The target is the hydrogenase maturation factor HypA from Cyanophyceae.

Target sequence: MHELSLMDAVREQALEQAALHGAGRITAITLRVGSLAGVEIEALRLAHTVVMAGTIAAGSRLEIEAVSSECLCAACEQPFAARDGCCECPRCGRISRELLRGRELQLTSLDLD

Starting binder: QEVIRDPEGSGMRVILRPNLREMARALKHVRRLLRAEITPSMSKSEKARIILRIYRQLRREGDEASAEMALIVGRRILQ

Predicted complex (target, then binder):
């Protein structure tokens, strides 16, 4: 499962940061996830539970900042909400190929004790 | 690396920015490289030399994400 591999990498980074700062617990992990990032949020939550079990991150909170998708209409010079990565401008009907946001997939913070 | 400390306790928040796709690729790549060369019977000194050689090789190739991951995984192996 793709989400397991992503969470595996999160675990490696989280354990490294905990060691670097002398922390004994990881209490929260925050991800920023765009609606077009290609990941399922509930699968990420399951992967988090499985991957962090038996580590100092077991029982940590997984905080997900969802990012909605937006396109830029070049003709109207206005952003608009995307649908399934296909950006049809609601003002002029043209298809935009400029995605302003929605593909984010980032580890943004760790809370350590 | 930015850290925000809890003024009333020992807690802290570490601010990060890594891309998860790049991290996952790097982890897979590094695990393959290390698994091919490191065995449990090796001394810590032998393991450390291999880890540092792989790190330097990845740096020379311009694969900075994998180079960083080699150190992360390598430090865990040396524990």
């Amino acid at each position: 499962m793709h989400e397991l591999s992503l969470m595996d990498a999160v675990r490696e980074q989280a354990l490294e940061q905990a060691a670097l700062h002398g922390a004994g617990r990881i209490t929260a992990i925050t991800l920023r996830v765009g609606s077009l990032a290609g990941v399922e949020i509930e699968a990420l939550r399951l992967a988090h539970t499985v991957v962090m079990a038996g580590t100092i991150a077991a029982g940590s909170r997984l905080e997900i900042e969802a990012v909605s998708s937006e396109c830029l209409c070049a003709a109207c010079e206005q952003p608009f909400a995307a649908r399934d990565g296909c950006c049809e401008c609601p003002r002029c009907g043209r298809i935009s190929r400029e995605l302003l946001r929605g593909r984010e997939l980032q580890l943004t913070s760790l809370d350590l004790d | 690396q930015e850290v925000i400390r809890d003024p009333e306790g020992s807690g802290m928040r570490v601010i990060l920015r890594p891309n998860l796709r790049e991290m996952a690729r790097a982890l897979k790549h590094v695990r393959r490289l290390l698994r091919a060369e490191i065995t449990p019977s090796m001394s810590k000194s032998e393991k450390a030399r291999i880890i540092l050689r792989i790190y330097r090789q990845l740096r020379r190739e311009g694969d900075e994400a994998s180079a960083e991951m080699a150190l992360i995984v390598g430090r865990r192996i040396l524990q």

None of these binders has been made or tested, and every structure and binding effect described here is a prediction.

## L20I and Y55H

In the binder's first helix, L20 rests against target V10, L31, L105, Q106 and L107, and forms a backbone hydrogen bond with L105. Y55, in the second helix, has no lasting target contact. Do L20I and Y55H together strengthen or weaken the predicted complex?

They strengthen it, and this variant becomes the baseline. I20 keeps the leucine's contacts and adds target L6, while binder M23 reaches target L107. H55 stays out of the interface. Isoleucine's branching may suit this hydrophobic patch, though the variant cannot separate the mutations.

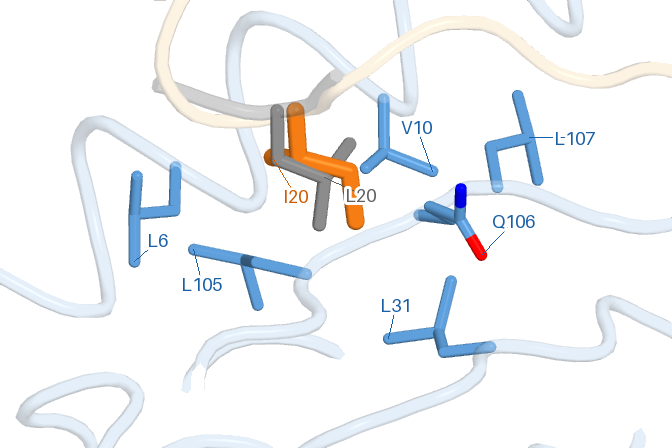
L20I near target L6, V10, L31 and L105 to L107, with the old side chain gray, the new one orange and target residues blue. The close-ups each come from a single predicted structure, whose polar contacts are dashed; some don't hold up in repeat predictions, and the text doesn't count them.

## N19F and I20L

Binder N19, in the third strand, only grazes target L105, while I20 occupies the patch around L6 and V10. Is predicted binding preserved, improved or reduced following N19F and I20L?

It is greatly reduced. F19 gains target Q106, but position 20 loses L6 and binder M23 loses L107. Either mutation could be responsible.

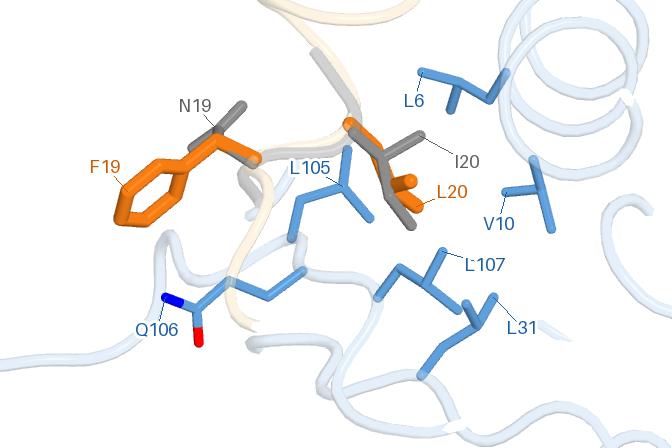
N19F and I20L with target L6, V10, L31 and L105 to L107.

## I20L

Binder I20 touches target L6 along with the rest of the hydrophobic patch. How does I20L alone change modelled binding?

It erodes binding. The same L6 and L107 contacts disappear, although binder R76 gains target L15. H55 is still present, so isoleucine itself is favored at position 20, probably for its shape. The steeper fall in the previous variant suggests that N19F adds its own cost.

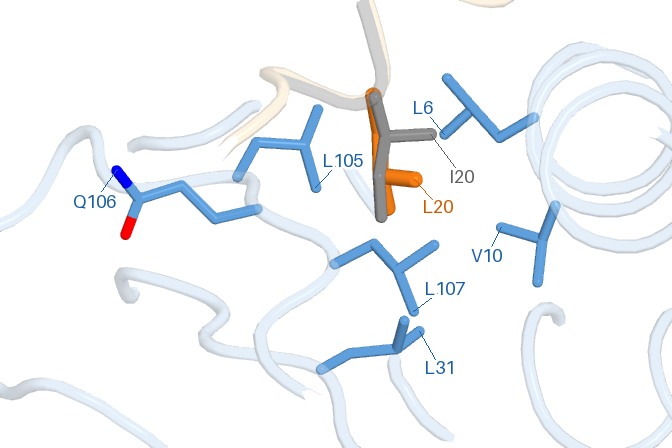
I20L with target L6, V10, L31 and L105 to L107.

## R31K

Binder R31, in the first helix, forms salt bridges with target D8 and E12 and lies near the positive R11. If we introduce R31K, does predicted binding go down?

No, it holds about steady, and the baseline keeps R31. The shorter lysine loses the salt bridges and remains near R11, so these charge pairs seem to contribute little overall.

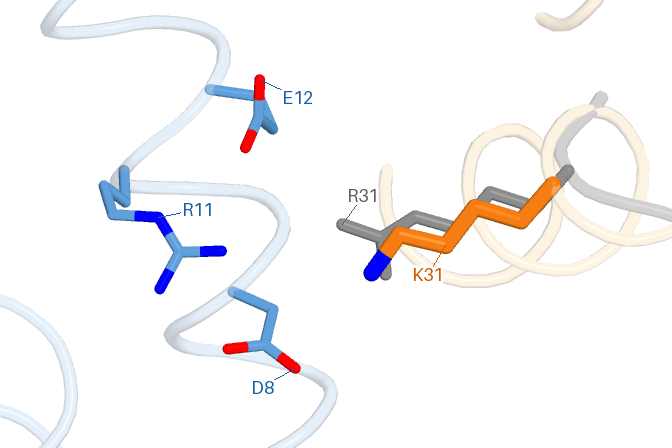
R31K with target D8, R11 and E12.

## L16H

Binder loop residue L16 lies against target Q17, L107 and L110, with a backbone hydrogen bond to T108. Does L16H strengthen or weaken the modelled complex?

It weakens it. H16 keeps the backbone bond but loses the side-chain packing, though binder P18 settles against target L107. A polar ring is probably a poor partner for the target's leucines.

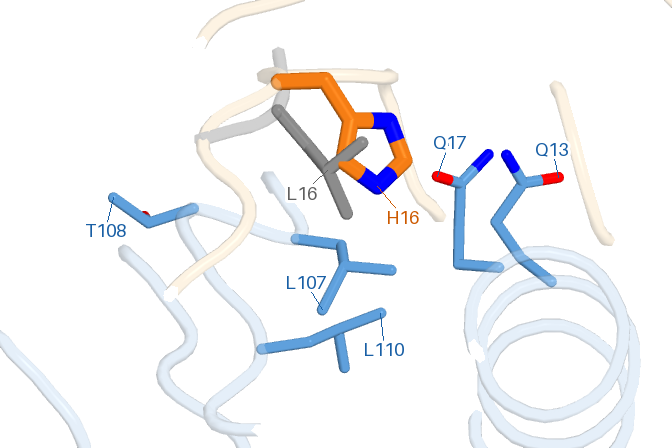
L16H with target Q13, Q17, L107, T108 and L110.

## R13Y and I20Q

Binder R13, in the second strand, touches target S109 and forms a salt bridge with D111. I20 fills the hydrophobic patch. After R13Y and I20Q, is computed binding preserved, improved or reduced?

It is sharply reduced. The variant cannot be placed reliably on the target, so its contacts are unknown. Removing a charge partner and putting a polar amide among hydrophobic side chains are both plausible causes.

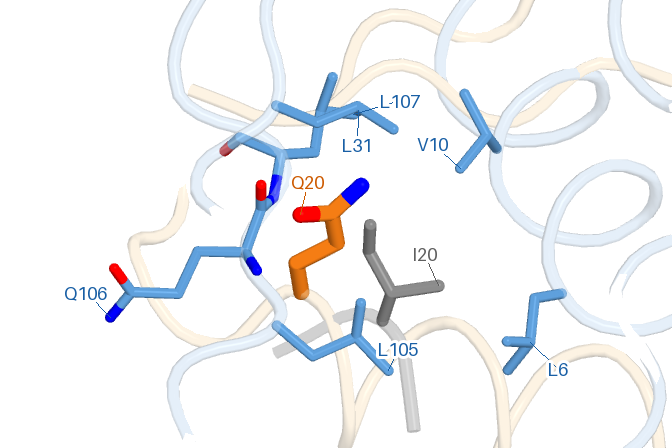
I20Q, laid onto the baseline's pose, with target L6, V10, L31 and L105 to L107.

## I20L and R76W

Binder R76, in the third helix, pairs with target E12 near the like-charged R11, and I20 reaches target L6. What do I20L and R76W together do to predicted binding?

They erode it severely. L20 again misses L6, W76 trades the salt bridge for contact with target L15, and binder R13 adds packing against D111. The loss exceeds that of I20L alone, suggesting that tryptophan is a poor replacement for the charge at 76.

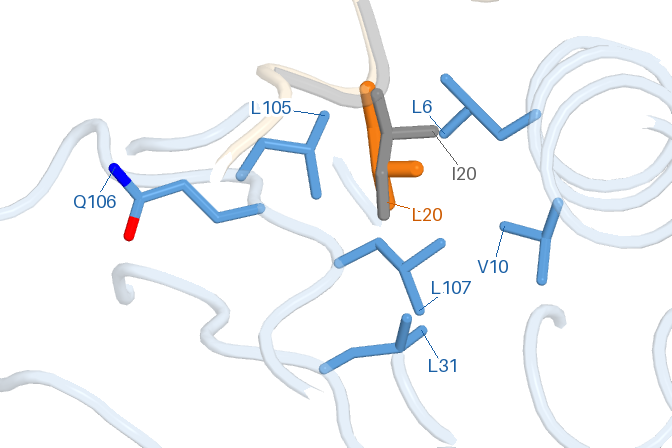
I20L with target L6, V10, L31 and L105 to L107.

## R21F and E68K

Binder R21, in the first helix, hydrogen-bonds to the backbone of target A37 and leans on L105. E68, in the third helix, only brushes target Q13. With R21F and E68K, does predicted binding drop?

No, it stays about level, and neither mutation is kept. F21 gives up the hydrogen bond and lies against target L6, A37, V39 and L105, while K68 remains marginal. The added packing may offset the lost bond.

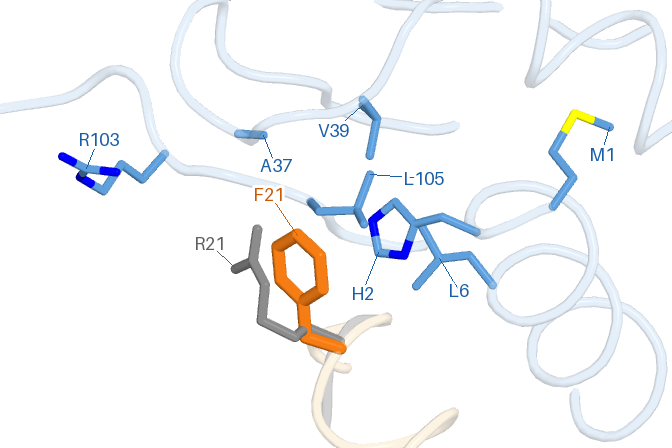
R21F with target residues including L6, A37, V39 and L105.

## Q1R

Q1, at the binder's N-terminus, hydrogen-bonds to target Q17. Does Q1R strengthen or weaken the computed complex?

It does neither to any clear degree, so Q1 stays. R1 only skims Q17. A hydrogen bond at a chain end, probably mobile and exposed to water, seems to be worth little.

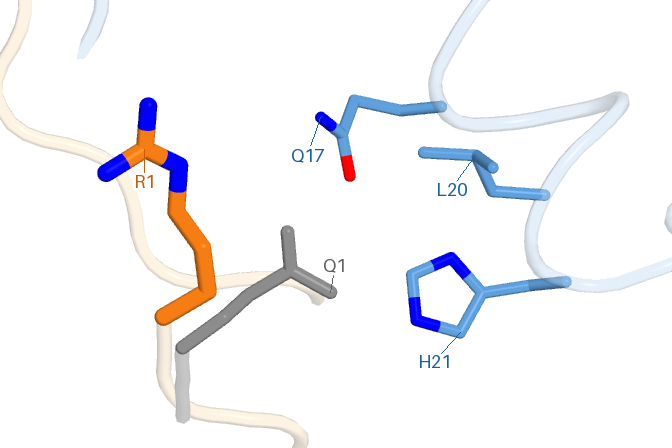
Q1R with target Q17, L20 and H21.

## R21E

Binder R21 contacts target L105 and the backbone of A37. Is modelled binding preserved, improved or reduced by the charge reversal R21E?

It is roughly preserved, and the baseline is unchanged. E21 makes only glancing contact with target H2, L6 and L105. Since arginine, phenylalanine and glutamate are all tolerated, this side chain probably carries little of the interface.

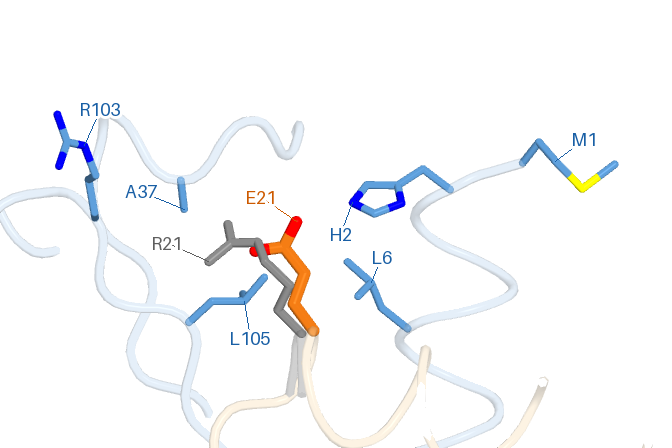
R21E with target residues including H2, L6, A37 and L105.

## Q1E and E68L

Binder Q1 hydrogen-bonds to target Q17, and binder E68 sits just within reach of target Q13. How do Q1E and E68L change predicted binding?

They erode it. E1 keeps the hydrogen bond, L68 has no consistent target contact, and binder R76 gains target L15. These contacts do not explain the loss, and neither mutation is tested alone.

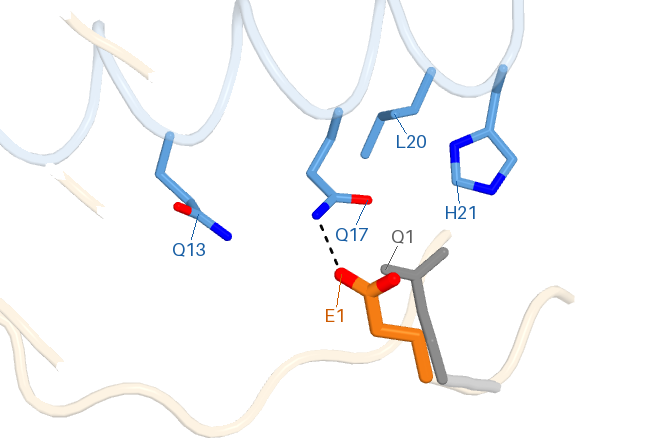
Q1E with target Q13, Q17, L20 and H21.

## R17H

Binder R17, in the third strand, has only slight contact with target Q106 and L107. If we introduce R17H, does computed binding go down?

No, it goes up, and R17H joins the baseline. H17 forms a backbone hydrogen bond with target L107, and neighboring P18 now rests against that leucine. Because the new bond uses the main chain, histidine may help by letting the strand sit closer to the target's.

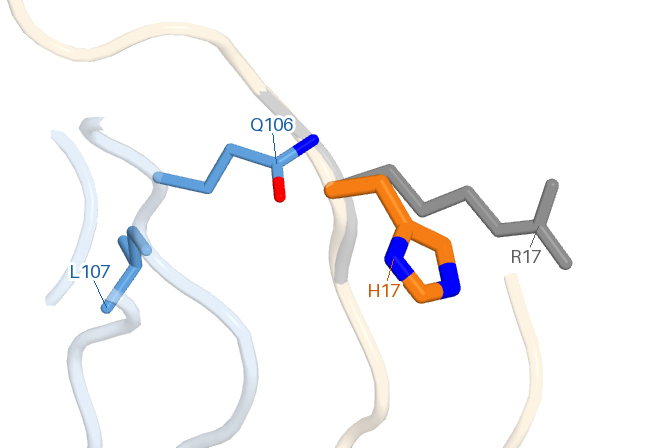
R17H with target Q106 and L107.

## A24W

Binder A24, in the first helix, sits against target L6. Does A24W strengthen or weaken the predicted complex?

It weakens it, even though W24 touches target H2 and S5 as well as L6. The large ring may crowd a spot where alanine lets the binder's helix approach closely.

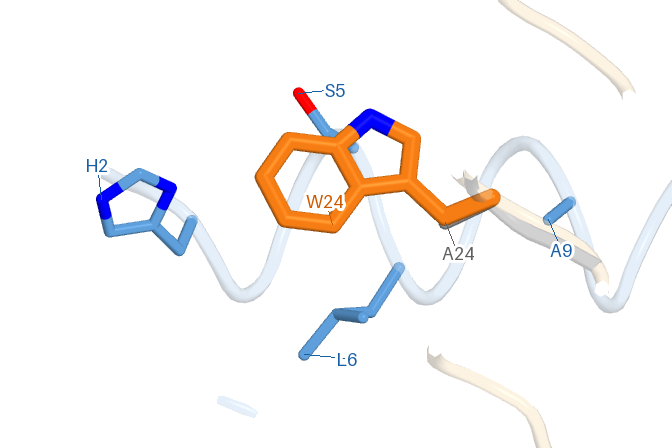
A24W with target H2, S5, L6 and A9.

## L27F

Binder L27, further along that helix, lies across target D8, A9 and E12. Following L27F, is predicted binding preserved, improved or reduced?

It is reduced. F27 touches the same residues, but binder R31 loses its salt bridges to D8 and E12 and its proximity to R11. R31K shed those bridges without clear cost, so a poorer fit of the rigid ring is the likelier cause.

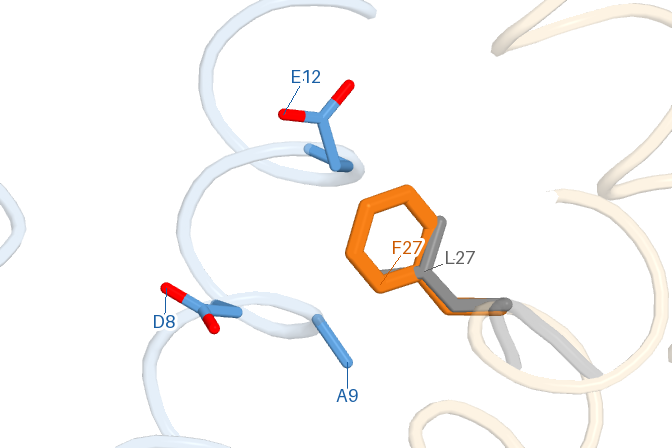
L27F with target D8, A9 and E12.

## R75K

Binder R75, in the third helix, forms a salt bridge with target E16. What does R75K do to modelled binding?

It leaves binding much as it is, and R75 is retained. K75 makes the same salt bridge, so either positive side chain appears adequate.

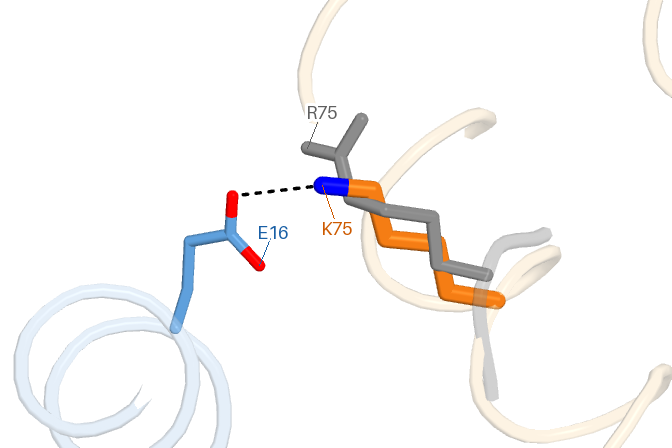
R75K with target E16.

## R21L and M23K

In the binder's first helix, R21 contacts target A37 and L105, while M23 nestles among target A9, V10, Q13 and L107. Does predicted binding fall with R21L and M23K?

Yes, it drops steeply. L21 only grazes target H2, L6 and L105, and K23 keeps just Q13. Given the tolerance at position 21, the likelier cause is the charge introduced at the largely hydrophobic site of M23, although M23K is not tested alone.

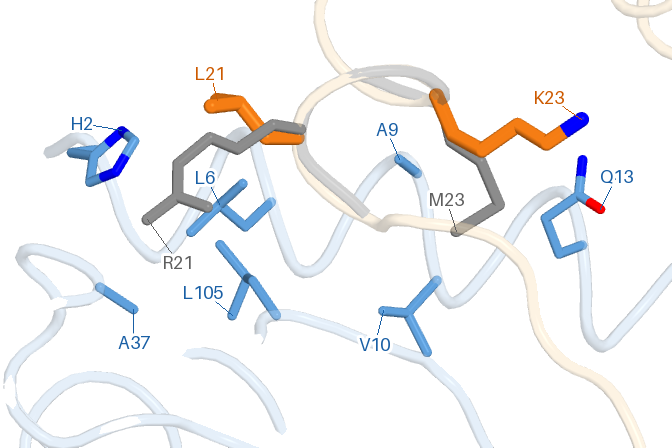
R21L and M23K with target residues including L6, A9, V10, Q13 and L105.

## P18K

Binder P18, in the third strand, rests against target L107 and shares a backbone hydrogen bond with it. Does P18K strengthen or weaken the modelled complex?

It strengthens it, and P18K is carried forward. K18 keeps the backbone bond and lays its side chain against target Q13. Binder H17 gains packing and a backbone hydrogen bond with T108, while M23 loses L107. Removing proline's ring constraint may let the strand pair more fully with the target.

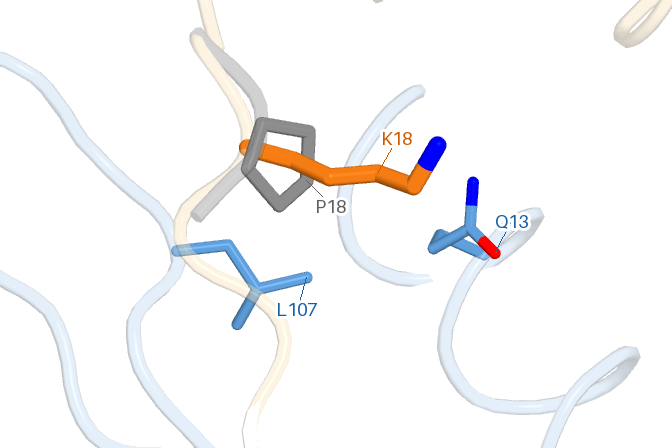
P18K with target Q13 and L107.

## The resulting binder

The best design carries L20I, Y55H, R17H and P18K. It is predicted to bind far better than the starting binder, with a confidently modelled interface.

Final sequence: QEVIRDPEGSGMRVILHKNIREMARALKHVRRLLRAEITPSMSKSEKARIILRIHRQLRREGDEASAEMALIVGRRILQ

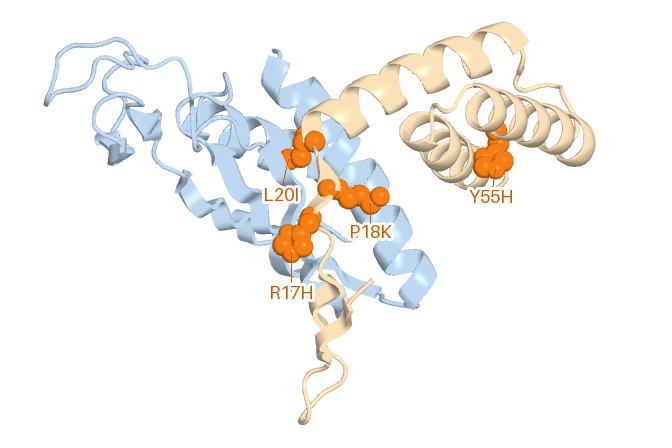
The whole final complex, with the target pale blue, the binder pale orange and side chains that differ from the start as orange spheres.

## What HypA wants from a binder

The predictions favor a binder that pairs its backbone with the target strand from L105 to L112 and covers the adjacent hydrophobic surface. Binder positions 12, 14, 16, 17, 18 and 20 supply the backbone hydrogen bonds. Histidine is preferred to arginine at 17, and lysine to proline at 18. M12 and V14 also cover target H21 and L112, but are never varied.

Hydrophobic side chains of the appropriate shape appear central: isoleucine at 20 for the patch around target L6, V10 and L105, leucine at 16 for L107 and L110, and probably methionine at 23. Against the target's helix, the models prefer alanine at 24 and leucine at 27.

Positive residues complement the target's acidic ones, with arginine or lysine at 75 facing E16. R76, facing E12, seems worth keeping, as may R13, facing D111, though neither is changed alone. Positions 21 and 31 tolerate the changes tried, and position 1 accepts arginine.

The predictions argue against polar or charged groups in the hydrophobic sites, and against large aromatic rings at 24 and 27, and probably at 19 and 76. Touching more of the target does not by itself improve predicted binding.